Nanobody recognition of a helical surface on FliT

The site considered here, on the flagellar protein FliT of [Clostridium] aminophilum, is a helical surface where hydrophobic side chains lie among charged and polar ones. A binder must cover the former while making up for the water it strips from the latter.

Target sequence: MAVVENDNLIEQVAILLQRRYNIFTEILNLTNDLLEAAGRRDDVSVSLLLDMRQESLEKCEENWQELRQLGENPSGEARYLKKLVFQDPDGIEPTNRMEHKILDLRVRLLDRIREVKEKDRMLSLNMAQEKSYYSGRNR

Starting nanobody (VHH): QVQLVETGGGLVQPGGSLRLSCTASGFTSSAQYMTWYRQAPGKQRELVAVISIILGYTNYTDSVRGRFTISRDNTKNMVYLQMNSLKPEDTAVYYCNVDFTSSWGQGTQVTVSS

The predicted pose of the binder on its target:
Amino acid sequence: MAVVENDNLIEQVAILLQRRYNIFTEILNLTNDLLEAAGRRDDVSVSLLLDMRQESLEKCEENWQELRQLGENPSGEARYLKKLVFQDPDGIEPTNRMEHKILDLRVRLLDRIREVKEKDRMLSLNMAQEKSYYSGRNR
Amino acid sequence: QVQLVETGGGLVQPGGSLRLSCTASGFTSSAQYMTWYRQAPGKQRELVAVISIILGYTNYTDSVRGRFTISRDNTKNMVYLQMNSLKPEDTAVYYCNVDFTSSWGQGTQVTVSS
Repeated sequence: MAVVENDNLIEQVAILLQRRYNIFTEILNLTNDLLEAAGRRDDVSVSLLLDMRQESLEKCEENWQELRQLGENPSGEARYLKKLVFQDPDGIEPTNRMEHKILDLRVRLLDRIREVKEKDRMLSLNMAQEKSYYSGRNR
Repeated sequence: QVQLVETGGGLVQPGGSLRLSCTASGFTSSAQYMTWYRQAPGKQRELVAVISIILGYTNYTDSVRGRFTISRDNTKNMVYLQMNSLKPEDTAVYYCNVDFTSSWGQGTQVTVSS
């Protein structure tokens, strides 16, 4: 297990947050593709896209574990960054360029996660309705 | 491929409770959704509840909201439906599903009758 040993901790957090944002952008794009494929009743594409989305979700979990490990460092810097990354930014003032970047990444990441959840909710309802259909309409 | 086994059904009086279980087996590497459906004789199979395993939310059809609870064991292979305040209208065969696959189990019969 790698432990951050110098003054690059905040920079590593920024890299991991940017990566997380990119992964959630990937998940959002796949979820939109899923909505389109489900709307066409293209079961083959839906199955393939679910597999691809599962791979991205696994990357997301790996990324989360890396972020957690950085925050579990017992230094005061790690405690400070845990606040910057995981707690409400209200009342947090960035004091340098990197802290500003982290807070900006956090806002963009939270918005992207919200978008994914909204689209996934639509997808689950569309797919569930398709599976509940049919016995009354076959001739 | 995926095999689904539903258990826990039975005969119960109105107002009673049952807990349904679903075991998924086979070579499903990960599930992103688990669902419960039900089908009464002569009716379409209808959605009862869905859990998004990855995003951590649940949703219910209106007729069961507040009475039924979908939940998951800490393993990926097990899902439950807690059914409280049962009504005769809940009488049906109940089926679970994974990732909205076209594979179905035999289901488990729930009968609510005095």

All structures and binding outcomes here are computed, not measured. Numbering is sequential along each chain and follows no antibody scheme. Each variant is made from and compared with the current lead, initially the starting design.

1. The first variant combines Q32->F in CDR1 with N59->W in CDR2. Binder Q32 hydrogen-bonds to the target's R53 and L50 backbone and rests against its L57, while binder N59 grazes target L125. The predicted call is no appreciable effect on binding, and the lead stands. F32 lies against target L50 and Q54, W59 covers target L125, and binder L47 reaches target Q129. Added nonpolar contact may roughly repay the lost hydrogen bonds.

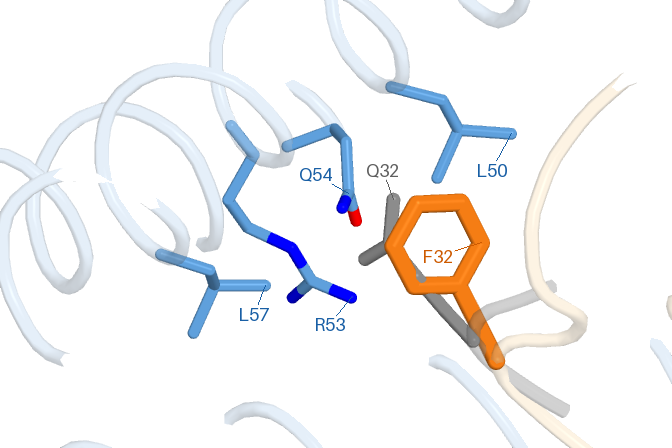
Q32->F, with the old side chain gray, the new one orange, and target L50, R53, Q54 and L57 blue. Dashes in these pictures mark polar contacts in a single prediction; the text goes by what most predictions agree on, which may be fewer bonds.

2. T101->P alters a CDR3 residue that only brushes target K131. Introduced into this binder, it is a predicted setback and is dropped. P101 meets target Y134 and binder Y33 gains target M127, while binder F100 trades target A128 for V46. Proline restricts the backbone and may shift the loop, unseating the neighboring ring.

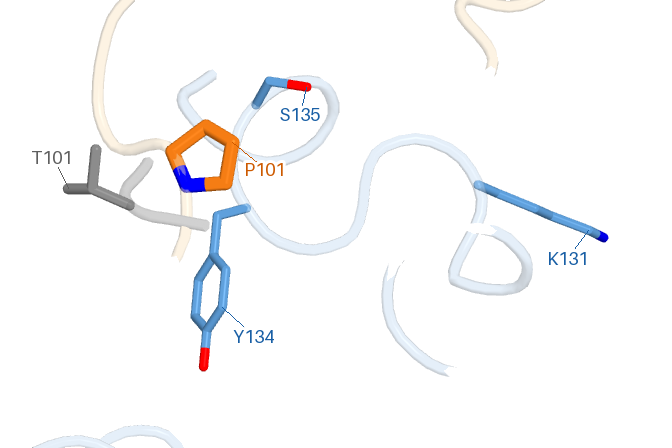
T101->P beside target K131, Y134 and S135.

3. F100->T and S102->E both fall in CDR3. Binder F100 lies against target M127 and A128 and makes a backbone hydrogen bond to target K131, which binder S102 hardly reaches. In the modelled complex, this variant binds far less favorably than the current lead. No reliable pose emerges, so its contacts are unknown. Losing the aromatic surface is a plausible cause, though the added charge may contribute.

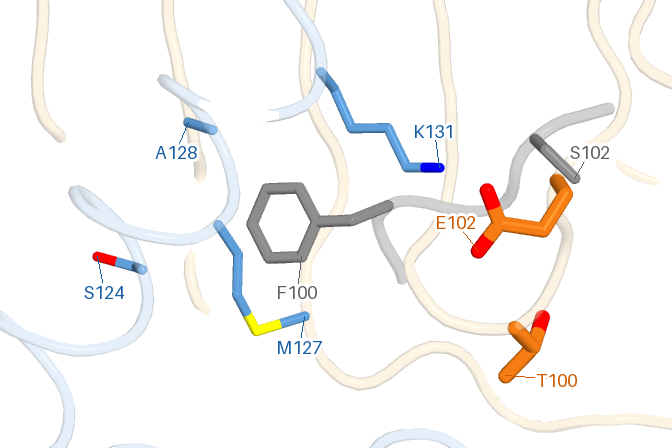
F100->T and S102->E laid onto the earlier design's pose, with target S124, M127, A128 and K131.

4. S30->G and F100->G remove two side chains, one in CDR1 that skims target Q54 and the CDR3 ring over target M127 and A128. The predicted binding outlook is negative, and neither change is kept. This variant also cannot be placed with confidence. Glycine offers little surface and loosens loops, and either effect could be costly.

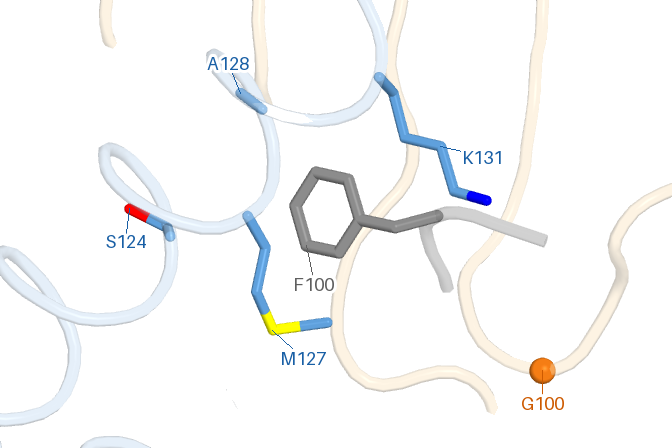
F100->G laid onto the earlier design's pose, with target S124, M127, A128 and K131.

5. Y33->F in CDR1 comes with I54->F in CDR2. Binder Y33 hydrogen-bonds to target R53 and D120 and presses against D120 and S124, while binder I54 touches target L57. The prediction is enhanced binding, and this variant becomes the current lead. F33 nestles among target R53, D120, L123 and S124, and F54 spans target L57 and C60. Binder Y37 adds contact with target A128, while binder Y57 lets go of target D120. Broader nonpolar contact seems to outweigh the lost hydrogen bonds, though neither change can be credited alone.

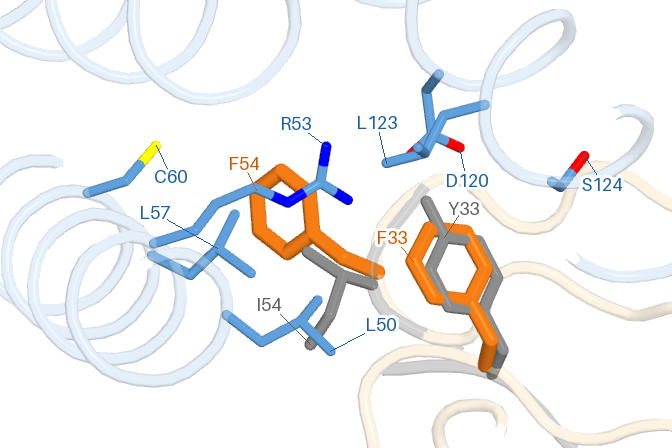
Y33->F and I54->F among target R53, L57, C60, D120, L123 and S124.

6. F33->I and F54->M replace both rings, the first set against target R53, D120, L123 and S124, the second against target L57 and C60. In this binder, the pair is a large predicted setback. I33 retains only target L123 and S124. M54 reaches target I27, R53, L57, V116 and D120, binder L55 loses target D120, and the binder's T101 backbone bonds to target K131. Methionine's wider reach apparently does not make up for the fit of two flat rings.

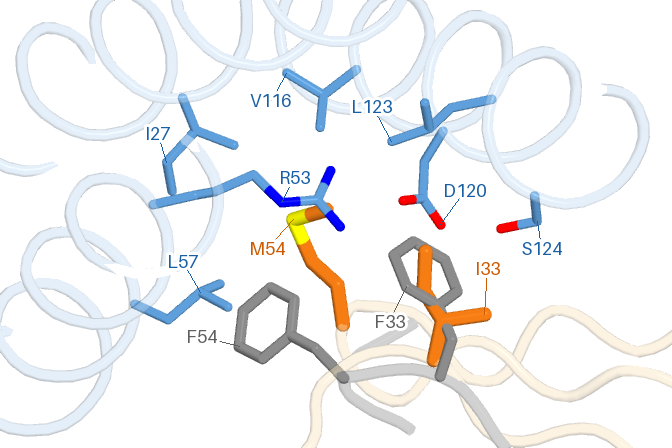
F33->I and F54->M among target I27, R53, L57, V116, D120, L123 and S124.

7. Q32->W replaces the CDR1 amide that bonds to the target's R53 and L50 backbone and lies along its Q54 and L57. In the modelled complex, the variant binds far less favorably than the current lead. Its pose is too uncertain to assign contacts. Since phenylalanine is tolerated here in variant 1, albeit in a different background, the indole's bulk may matter more than the lost hydrogen bonds.

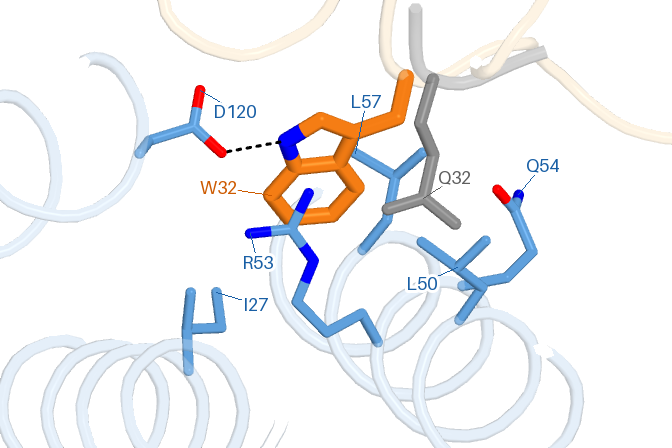
Q32->W with target L50, R53, Q54 and L57.

8. F100->D puts a carboxylate in place of the CDR3 ring, which in this lead contacts target S124, M127, A128 and K131. The computed outlook for binding is negative, so the lead is unchanged. The nanobody adopts a different pose, with D100 just grazing target F86. A short, charged side chain is probably a poor match for the nonpolar patch at target M127 and A128.

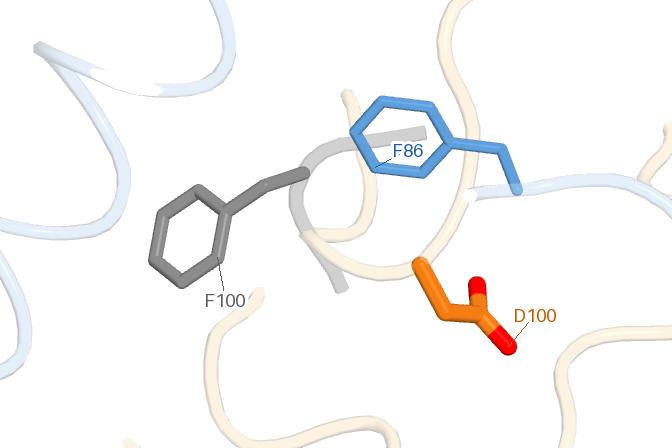
F100->D near target F86, with the old binder laid onto the new pose.

9. F33->L is paired with T101->K. Binder F33 sits among target R53, D120, L123 and S124, and binder T101 lightly touches target K131. The predicted call is greatly reduced binding. L33 keeps only a glancing contact with target S124, while the K101 backbone bonds to target K131. As with isoleucine, a branched side chain seems unable to fill the ring's place, although setting one lysine near another may also carry a cost.

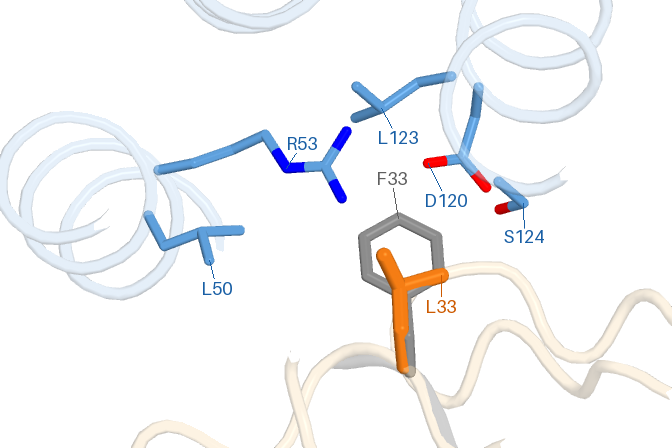
F33->L among target L50, R53, D120, L123 and S124.

10. T28->K changes a CDR1 residue with no lasting target contact, and Y57->D changes a CDR2 ring that leans on target R121. Introduced together, they are a predicted improvement, and both pass into the current lead. D57 forms a salt bridge with target R121, while K28 finds no steady partner. Charge pairing is the likelier explanation, but no variant separates the two changes.

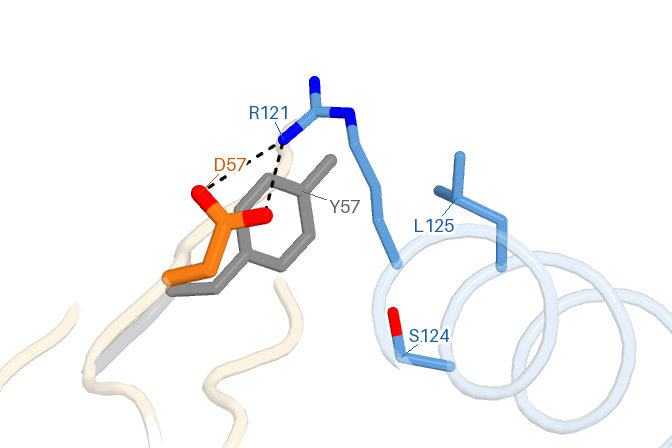
Y57->D beside target R121, S124 and L125.

11. S29->I and S52->I enlarge two binder serines. S29 in CDR1 rests on target Q54, and S52 in CDR2 hydrogen-bonds to target D120. Modelled with the target, the variant binds far less favorably than the current lead. I29 has no stable contact, I52 meets target D120 without a hydrogen bond, and binder L55 loses touch with that aspartate. Covering a carboxylate while removing its partner hydroxyl is a likely penalty, though the CDR1 change may share responsibility.

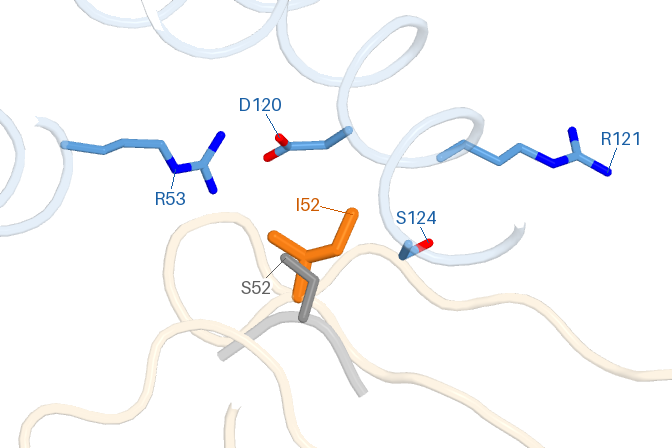
S52->I with target R53, D120, R121 and S124.

12. N59->Y accompanies F100->M. Binder N59 now bonds to target R121 and lies against L125, while binder F100 covers target S124, M127 and A128 and bonds through its backbone to K131. The predicted outlook is weaker binding. Y59 keeps target L125 and M100 touches target M127, A128 and K131, but both hydrogen bonds disappear, as does a contact between binder F54 and target F24. Hydrophobic contact alone may not preserve the geometry those bonds need.

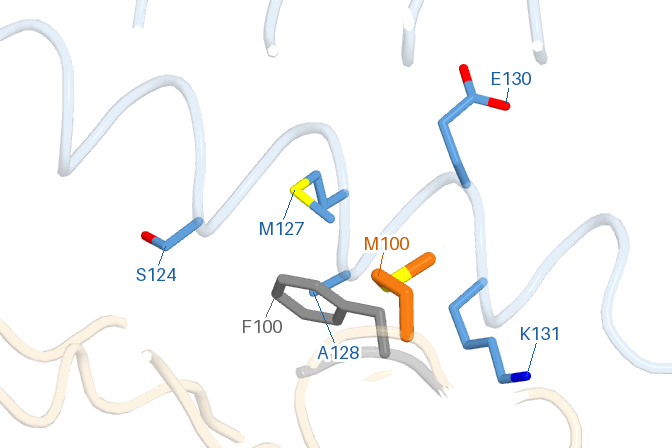
F100->M beside target S124, M127, A128, E130 and K131.

13. Q32->E keeps the shape of the CDR1 glutamine that bonds to the target's R53 and L50 backbone, but adds a charge. The prediction is reduced binding. E32 forms a salt bridge with target R53 and exchanges the L50 backbone bond for one to target Q54. Binder K28 also pairs with target D51, and binder S30 bonds to target Q54. These gains do not explain the result, which may reflect the cost of taking a carboxylate out of water.

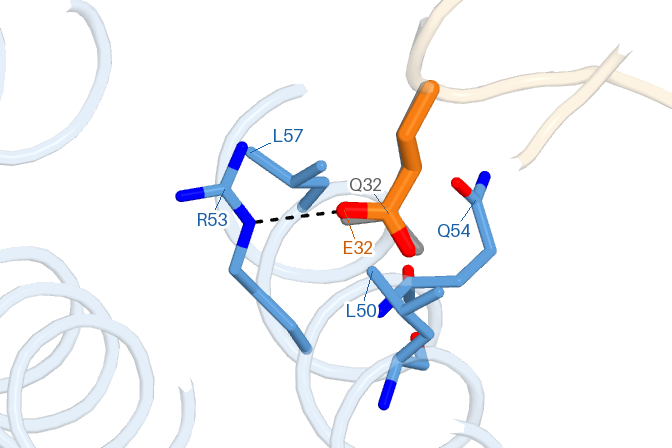
Q32->E among target L50, R53, Q54 and L57.

14. L55->F alters a CDR2 leucine lying against target V116, K117 and D120. Introduced into this binder, it is a predicted improvement and joins the current lead. F55 keeps those neighbors and extends to target F24 and L57, while binder F54 gives up target F24. The larger ring probably bridges the nonpolar faces of adjacent helices more fully than leucine can.

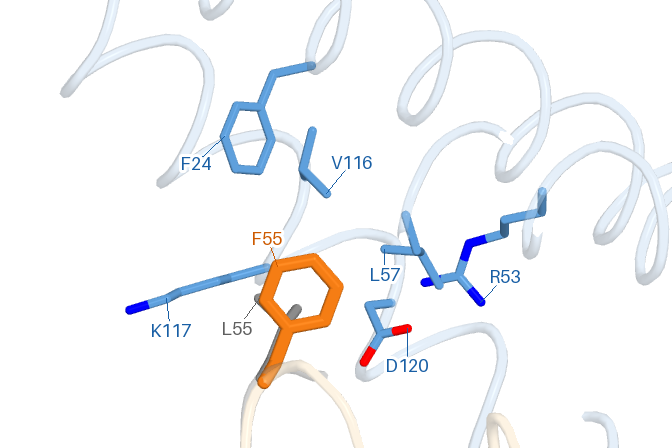
L55->F among target F24, R53, L57, V116, K117 and D120.

15. F33->M and F100->I replace the CDR1 ring on target D120, L123 and S124 and the CDR3 ring on target M127 and A128. In the computed complex, the variant binds less favorably than the current lead. M33 shifts to target S124 and M127, and I100 touches target M127, A128 and K131 but loses the backbone bond to that lysine. Binder V50 gains target A128, while binder F55 loses target F24. Ring shape again appears to matter, at one position or both.

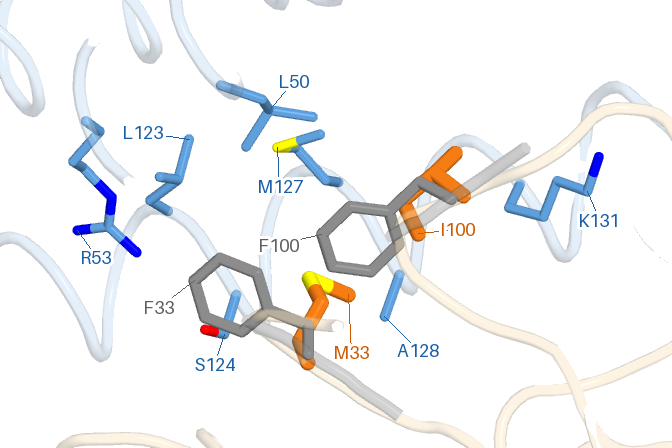
F33->M and F100->I with target R53, L123, S124, M127, A128 and K131.

16. T101->S and S102->A trim two CDR3 side chains. Binder T101 bonds through its backbone to target K131, which binder S102 only skims. The predicted binding outlook is neutral, and the current lead is retained. S101 and A102 reproduce the same contacts, suggesting that the removed methyl and hydroxyl groups contribute little.

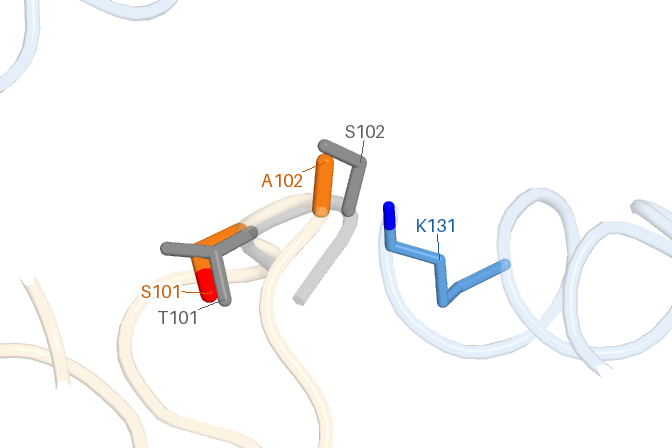
T101->S and S102->A beside target K131.

The best design overall is variant 14, which carries T28->K, Y33->F, I54->F, L55->F and Y57->D. It is predicted to bind far better than the starting nanobody, and its interface is modelled with confidence.

Final sequence: QVQLVETGGGLVQPGGSLRLSCTASGFKSSAQFMTWYRQAPGKQRELVAVISIFFGDTNYTDSVRGRFTISRDNTKNMVYLQMNSLKPEDTAVYYCNVDFTSSWGQGTQVTVSS

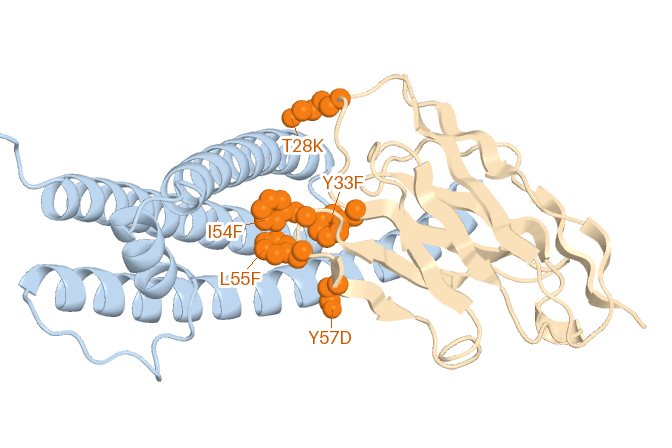
The final complex, with the target pale blue, the binder pale orange, and side chains that differ from the start as orange spheres.

Against this target, the predictions favor phenylalanine in all three binder loops: at 33 against target D120, L123 and S124, at 54 against target L57 and C60, at 55 between target F24, L57 and V116, and at 100 over target M127 and A128. Around these rings they favor matched polar groups, with binder Q32 bonding to the target's R53 and L50 backbone, binder S52 to target D120, and binder D57 pairing with target R121. The binder's framework residues Y37, R45, L47 and W104, never varied, contact target A128, K131 and S132, while binder positions 101 and 102 accept smaller side chains.

The predictions disfavor tryptophan or glutamate at binder position 32, aspartate at 100 and proline at 101. With less certainty, since the evidence comes from paired changes, they also argue against the other nonaromatic side chains tried at 33, 54 and 100, and against a bulky hydrophobic group in place of the hydroxyl at 52.